# Shaping a nanobody against an ABC transporter ATPase

The target is an ABC transporter ATPase, or possibly one domain of it, from an unclassified member of the Crocinitomicaceae. The site combines strand and loop residues with a small piece of helix, and mixes hydrophobic side chains with charged ones.

Target sequence: MIFKSLHPHSKIWIYISSIPINNSYKEEISLLFKKFNDEWKSHGEKISGSLKFIGNNIVVIGANYLGGDMCGRSVDAQVRFVSQIDQELGLDLLNRNNLAFSILDKINIFSFSEIENLIKEDKINRRTRFYNNYCSKNSDSLQLPFGDSPLGSRYFS

Starting nanobody (VHH): QVQLQESGGGLVQAGGSLRLSCAASGSTSSINAMGWYRQAPGKEREQVAGILGKTLPNYADSVKGRFTISRDNDTVYLQMNSLKPEDTAVYYCAAEARVSRDSDEMTIYWGQGTQVTVSS

Predicted complex (target, then binder):
């Protein structure tokens, strides 16, 4: 489980910043998320939301499962929260071209446009640990071999 | 299986230089990154420098401009200039490579470490 306290079917969003998130920013994001979470609802029901950081570049948000699909308004609300964080702190968490790999236990951020060259230069391969940018459920693996991910499988047979 | 052998550590006066070397042997074709870590007494091990492939270096802020990492085939080097007493530590070579020839799993292999002591 990505969040031990959440149901396996809980919805997950992974956000990747190419700009490092220092500890002061992590504290500020956590406080802002607490306020956001207090008002977060789907179909009139309170959402039990969670947020965590992976290294200095990744924010993961989870919404505890309420027995059905979340409404679009509740999904849009957490996207707007992340947009506000990007604006106030100068981050790029909403940039979907940011991809995160773990190499020597350090997170390396690359742009989607760089991937073919990185493979060609043998800097990443099918076995390189990758933070799954299509991660959507609490039961999903947050990190897996790149070739086993939805994105990475397109580059390897 | 990758084995790492460090050399080049020692005692040096503040302001001096040392060059560390680390030779990798064994199943080295799967190495995708090499680097140097250090651990001072009573402190956590920290990454000093890493090199992705052969050409993409990164450095800890504390050593930028003073240390240079480079790689030639299966040997990685750390040129350490303008050494300070706070650079005193055991320096470890690291390599990320496959667990075995038949595995897709990656792991980090470690050298046994080499002592660097910088006297004032």
């Amino acid at each position: 489980m990505i969040f031990k306290s959440l149901h396996p079917h809980s919805k997950i969003w992974i956000y990747i910043s190419s700009i490092p998130i220092n500890n002061s920013y992590k504290e500020e994001i956590s406080l802002l998320f607490k306020k956001f979470n207090d008002e977060w609802k789907s179909h009139g029901e309170k959402i039990s939301g969670s947020l965590k950081f992976i290294g200095n570049n990744i924010v993961v948000i989870g919404a505890n499962y309420l027995g059905g699909d979340m409404c679009g308004r509740s999904v849009d609300a957490q996207v707007r929260f992340v947009s506000q964080i990007d604006q106030e702190l100068g981050l790029d968490l909403l940039n979907r071209n940011n991809l995160a790999f773990s190499i020597l236990d350090k997170i390396n951020i690359f742009s989607f446009s760089e991937i073919e060259n990185l493979i060609k230069e043998d800097k990443i391969n099918r076995r390189t640990r990758f933070y799954n940018n299509y991660c959507s459920k609490n039961s999903d693996s947050l990190q897996l071999p790149f070739g086993d991910s939805p994105l990475g499988s397109r580059y390897f047979s | 299986q990758v084995q790492l052998q460090e050399s080049g550590g020692g005692l040096v006066q503040a302001g001096g230089s040392l060059r560390l070397s680390c030779a990798a042997s064994g199943s080295t074709s799967s190495i995708n990154a090499m680097g140097w870590y250090r651990q001072a007494p009573g402190k956590e091990r920290e990454q000093v420098a890493g090199i992705l492939g052969k050409t993409l270096p990164n450095y800890a802020d504390s050593v930028k401009g003073r240390f240079t990492i480079s790689r030639d085939n299966d040997t990685v080097y750390l040129q350490m200039n303008s050494l300070k007493p706070e650079d005193t530590a055991v320096y470890y070579c690291a390599a990320e490579a496959r667990v075995s020839r038949d595995s897709d799993e990656m792991t980090i292999y470690w050298g046994q470490g080499t002592q660097v002591t910088v006297s004032s």

All structures and outcomes here are computer predictions, based on a model's assessment of the interface, and none is measured. Residues are numbered sequentially along each chain, without an antibody numbering scheme.

At the start, binder residues A33, Y37, E96 and I108 gather around target L104. CDR2 lies against target I103, F110 and K123, while CDR3 reaches target R126 and R127. Each round changes the best binder so far, called the incumbent.

## CDR2, CDR3 and the surroundings of target L104

Round 1 tries G53->W/M106->L. In CDR2, G53 only grazes target K123, and in CDR3, M106 rests on target R127. The predicted effect is strongly positive, and the variant becomes the incumbent. W53 now covers target F110, L118 and K123, L106 lies against target T128, and binder L52 gains contact with target N108. Either new side chain could improve the packing, and this round cannot separate them.

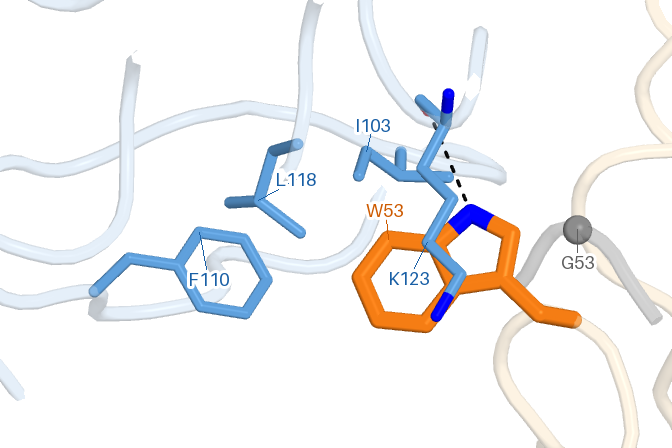
G53->W, with the old side chain in gray, the new one in orange, and target I103, F110, L118 and K123 in blue. Only one of the repeated predictions is pictured each time, with dashes for its possible hydrogen bonds; the discussion ignores those that don't recur across predictions.

Round 2 makes W53->L/D104->G. W53 sits on the patch just described, while binder D104 contacts target N125 and R126 and forms a backbone hydrogen bond to N125. The variant ranks far lower and is dropped. The model cannot place it reliably, so there are no new contacts to read. Glycine may loosen CDR3, and it removes a negative charge beside the target's arginines.

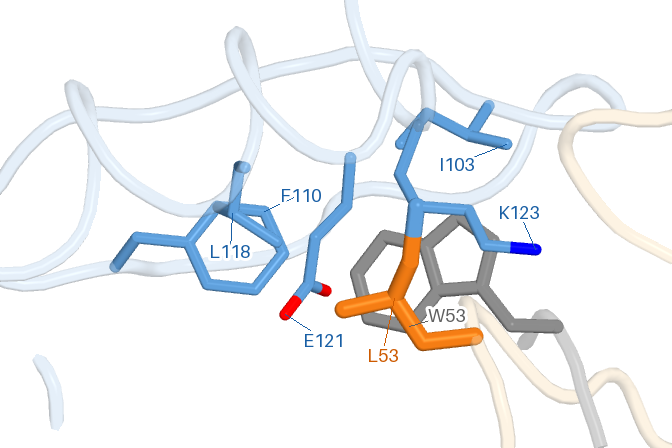
W53->L beside target I103, F110, L118, E121 and K123.

In round 3 the changes are G35->A/L56->N. G35 of CDR1 brushes target L104, and L56 of CDR2 has no lasting contact. By the model, this design is more likely to bind, and it takes over as incumbent. Neither position gains a contact, although binder Q47 adds a hydrogen bond to the backbone of target L104 and binder I108 leaves target D105. These small shifts do not clearly explain the gain.

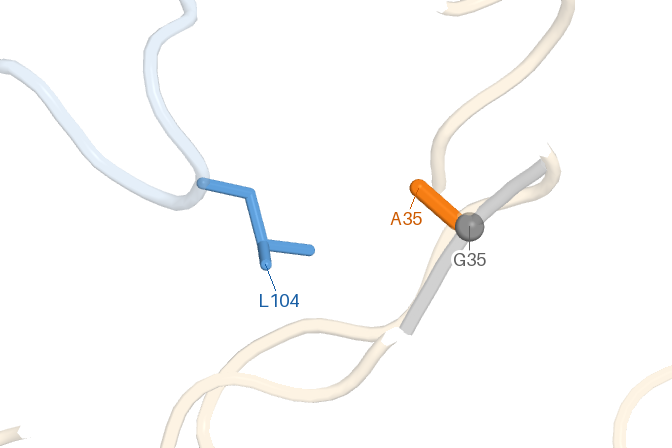
G35->A next to target L104.

Round 4 introduces L52->S/E96->F. L52 lies against target I103, N108 and F110. E96 touches target I103 and L104 and hydrogen bonds to the L104 backbone. The predicted effect is strongly negative, so the incumbent stays. No dependable complex emerges. Both changes are plausible causes, since serine offers little hydrophobic surface and a phenylalanine side chain cannot form that hydrogen bond.

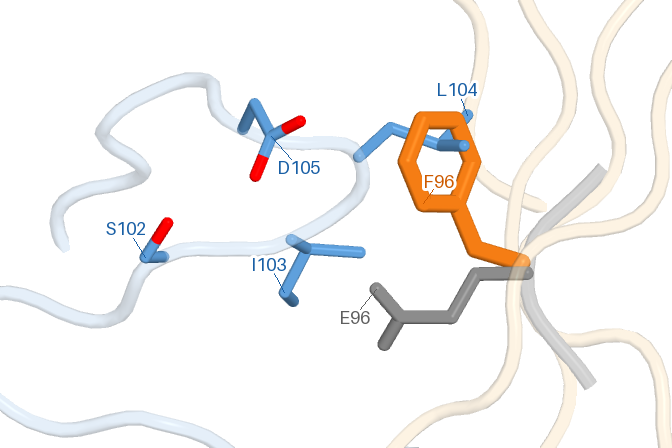
E96->F, laid onto the earlier design's pose, with target S102, I103, L104 and D105.

## The charged loop and its hydrophobic neighbors

Round 5 tests D104->N alone. In the incumbent, this aspartate contacts target N125 and R126, with a backbone hydrogen bond to the first and a salt bridge to the second. The variant ranks much lower and is set aside. N104 only skims target R126 and R127. Because asparagine is nearly the same size as aspartate, the negative charge is probably what holds this part of CDR3 against the target loop.

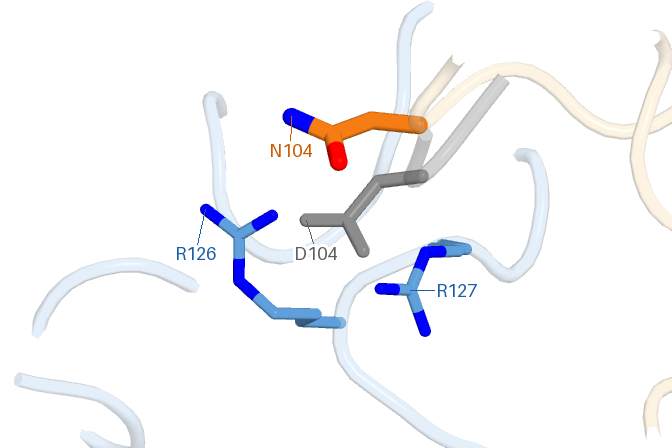
D104->N near target R126 and R127, with the old binder laid onto the new pose.

Round 6 pairs W53->E/R98->H. W53 contacts target F110, L118 and K123, and R98 of CDR3 forms a salt bridge with target D122. The model finds binding far less likely, and neither change is kept. With no trustworthy pose, the cause is uncertain. Glutamate puts a charge beside hydrophobic residues, while the shorter, mostly neutral histidine is unlikely to preserve the salt bridge.

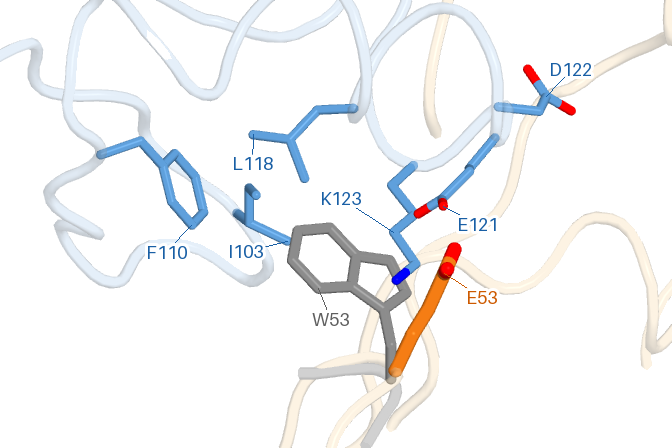
W53->E, laid onto the earlier design's pose, among target I103, F110, L118, E121, D122 and K123.

Round 7 makes A33->S in CDR1, where alanine rests against target L104. The design ranks lower, and alanine is retained. Serine still touches L104, and binder W53 even gains a hydrogen bond to the backbone of target K123. The likely cost is a polar hydroxyl pressed against a hydrophobic side chain.

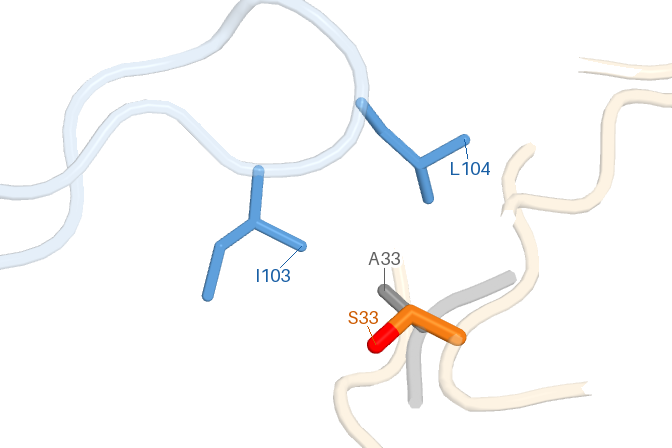
A33->S with target I103 and L104.

Round 8 combines N58->K/R98->F. N58 of CDR2 makes only glancing contact with target K106, while R98 pairs with target D122. A large negative effect is predicted, and the incumbent stands. The variant has no reliable placement. Phenylalanine cannot replace the salt bridge, and the new lysine may also be repelled by target K106.

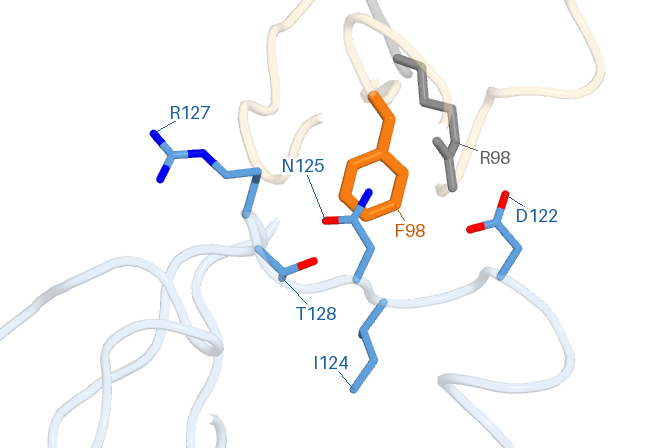
R98->F, laid onto the earlier design's pose, with target D122, I124, N125, R127 and T128.

Round 9 applies A35->I/D104->Q. A35 lightly touches target L104, and binder D104 engages target N125 and R126. This pair ranks far below the incumbent and is discarded. The model settles on no clear complex. Losing the charge could be enough, as round 5 suggests, though the bulkier isoleucine may also crowd its neighbors.

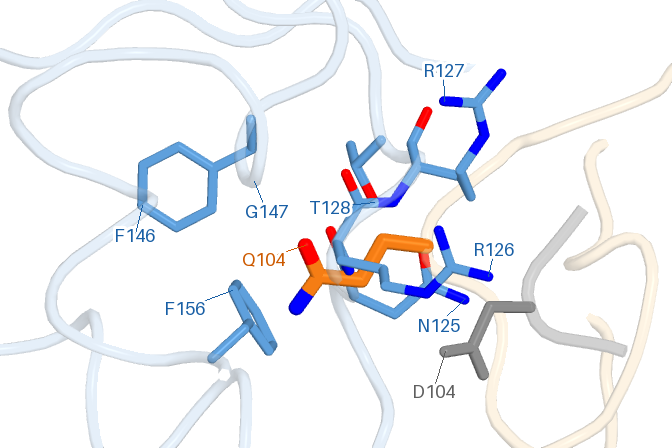
D104->Q, laid onto the earlier design's pose, with target residues including N125, R126, R127 and T128.

Round 10 tries A94->L at the base of CDR3, where alanine scarcely reaches target L104. Binding becomes much less likely, by the model, so A94 stays. No pose is firm enough to show why. One possibility is that leucine does not fit here and displaces the binder residues around target L104.

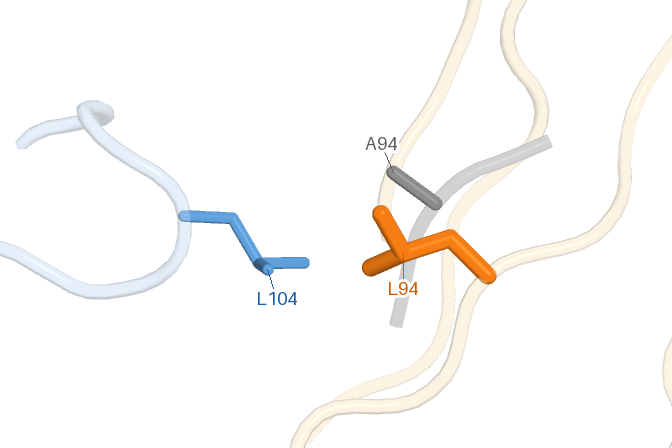
A94->L near target L104.

## CDR2 and CDR1

Round 11 makes W53->G, removing the ring that lies on target F110, L118 and K123. The predicted effect is positive, and this design becomes the incumbent. G53 hardly meets target K123, but binder L52 now packs against that lysine and binder N56 hydrogen bonds to it. Binder I108 regains target D105. In exchange, binder Q47 loses its hydrogen bond to target L104, and L52 leaves target N108.

Removing the ring may let CDR2 settle around K123 and use N56, which is absent in round 1. The result also hints that M106->L contributes to that first gain, although the two backgrounds differ.

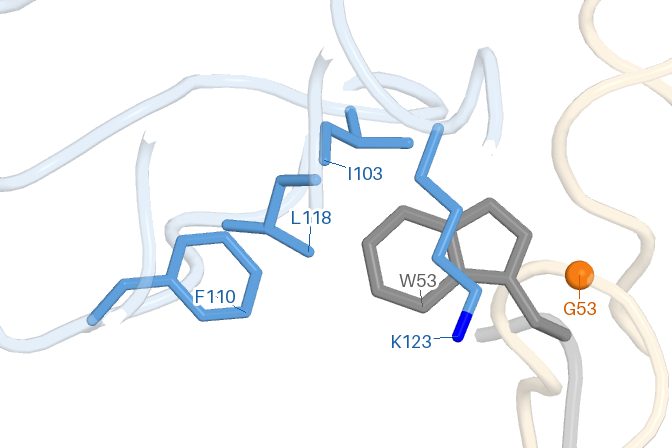
W53->G with target I103, F110, L118 and K123.

Round 12 tests S30->T at a CDR1 position with no persistent target contact. The ranking is essentially unchanged, and the incumbent is kept. Threonine makes no stable contact either, which probably explains why its extra methyl group matters so little.

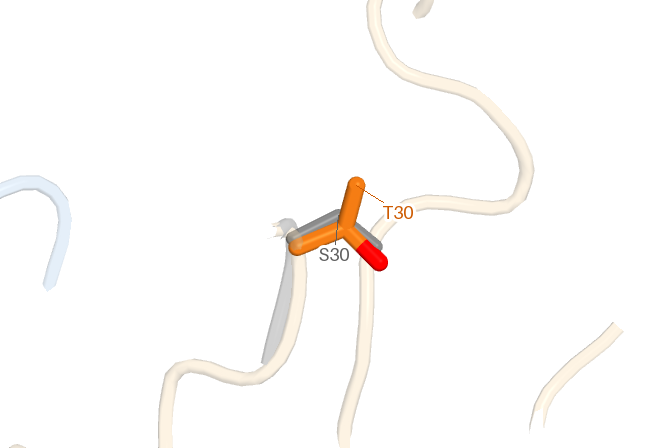
S30->T, with no target residue close enough to be drawn.

## Along CDR3

Round 13 introduces L106->E, where leucine lies against target T128. The variant ranks far lower, and leucine stays. E106 forms a salt bridge with target R127, but binder R98 now also sits against that arginine, bringing like charges together. Binder N32 and N56 both lose their hydrogen bonds to target K123. The new ion pair seems to come with a rearrangement that costs more than it provides.

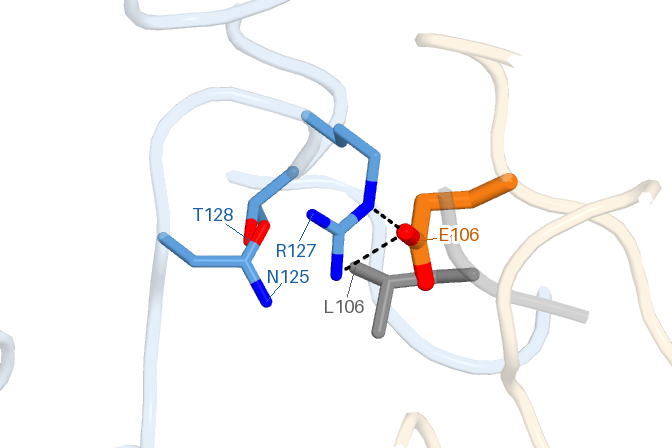
L106->E with target N125, R127 and T128.

Round 14 makes E96->Y, replacing the glutamate that contacts target I103 and hydrogen bonds to the backbone of target L104. The effect is predicted to be strongly negative, and the change is rejected. As in round 4, an aromatic residue here leaves no credible pose, this time without a second change. The ring probably crowds the site and disrupts the hydrogen bond.

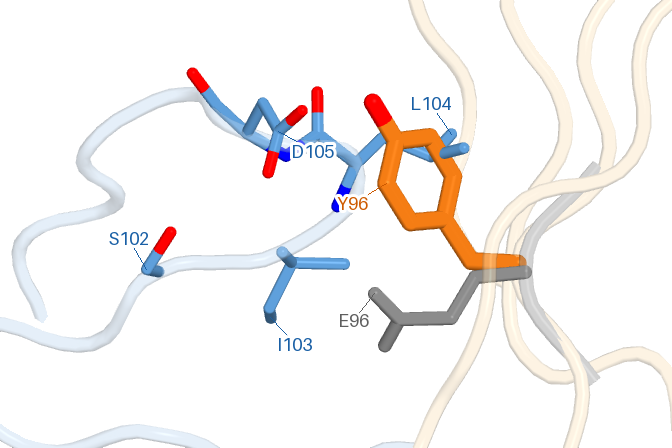
E96->Y, laid onto the earlier design's pose, with target S102, I103, L104 and D105.

Round 15 tries R98->L/I108->P. R98 pairs with target D122, and I108 rests on target L104 and D105. The model rates this variant much less likely to bind, leaving the incumbent in place. L98 merely brushes target R127, and P108 only grazes target L104. Binder D104 and L106 gain interactions with R127, but binder A33 loses its packing, and the hydrogen bonds to target K123 from N56 and to target N125 from D104 disappear. The missing salt bridge, a backbone constrained by proline, or both may shift the interface.

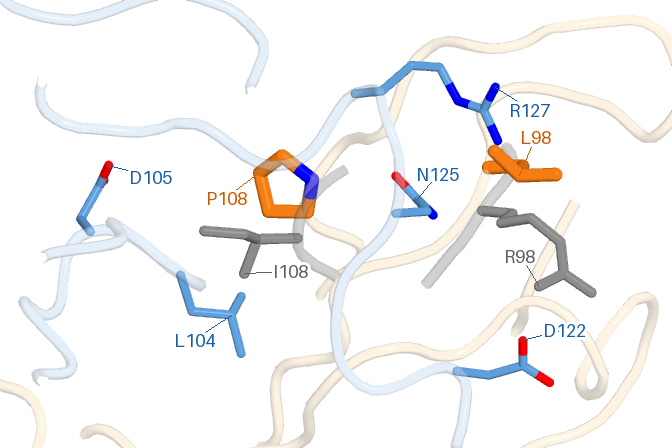
R98->L/I108->P with target L104, D105, D122, N125 and R127.

## What the target asks of a binder

The best design overall comes from round 11. It carries G35->A/L56->N/M106->L and ranks far higher than the start, with a confidently predicted interface.

Final nanobody: QVQLQESGGGLVQAGGSLRLSCAASGSTSSINAMAWYRQAPGKEREQVAGILGKTNPNYADSVKGRFTISRDNDTVYLQMNSLKPEDTAVYYCAAEARVSRDSDELTIYWGQGTQVTVSS

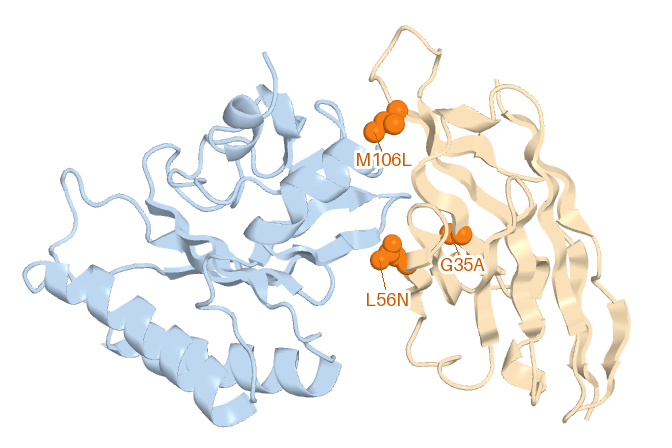
The whole final complex, with the target in pale blue, the binder in pale orange and the side chains that differ from the start as orange spheres.

Around target L104, the predictions favor small nonpolar side chains at binder positions 33, 35 and 94, hydrophobic packing from I108, and hydrogen bonds from Y37 and E96 to the target backbone. At target I103, F110 and K123, they favor hydrophobic L52, with N32 and N56 as polar partners for the lysine. With N56 present, glycine at binder position 53 is preferred to tryptophan, despite touching less of the target.

Along the charged loop, the favored binder pairs R98 with target D122, D104 with target R126, and E105 with target R127, while L106 packs against target T128. The evidence for charge is clearest at binder position 104, since R98 is changed only alongside other residues and E105 is never varied.

The predictions argue against neutralizing binder D104, and against an aromatic ring at 96, leucine at 94 or serine at 33. They also disfavor glutamate at 106, where an added salt bridge comes with the loss of contacts elsewhere.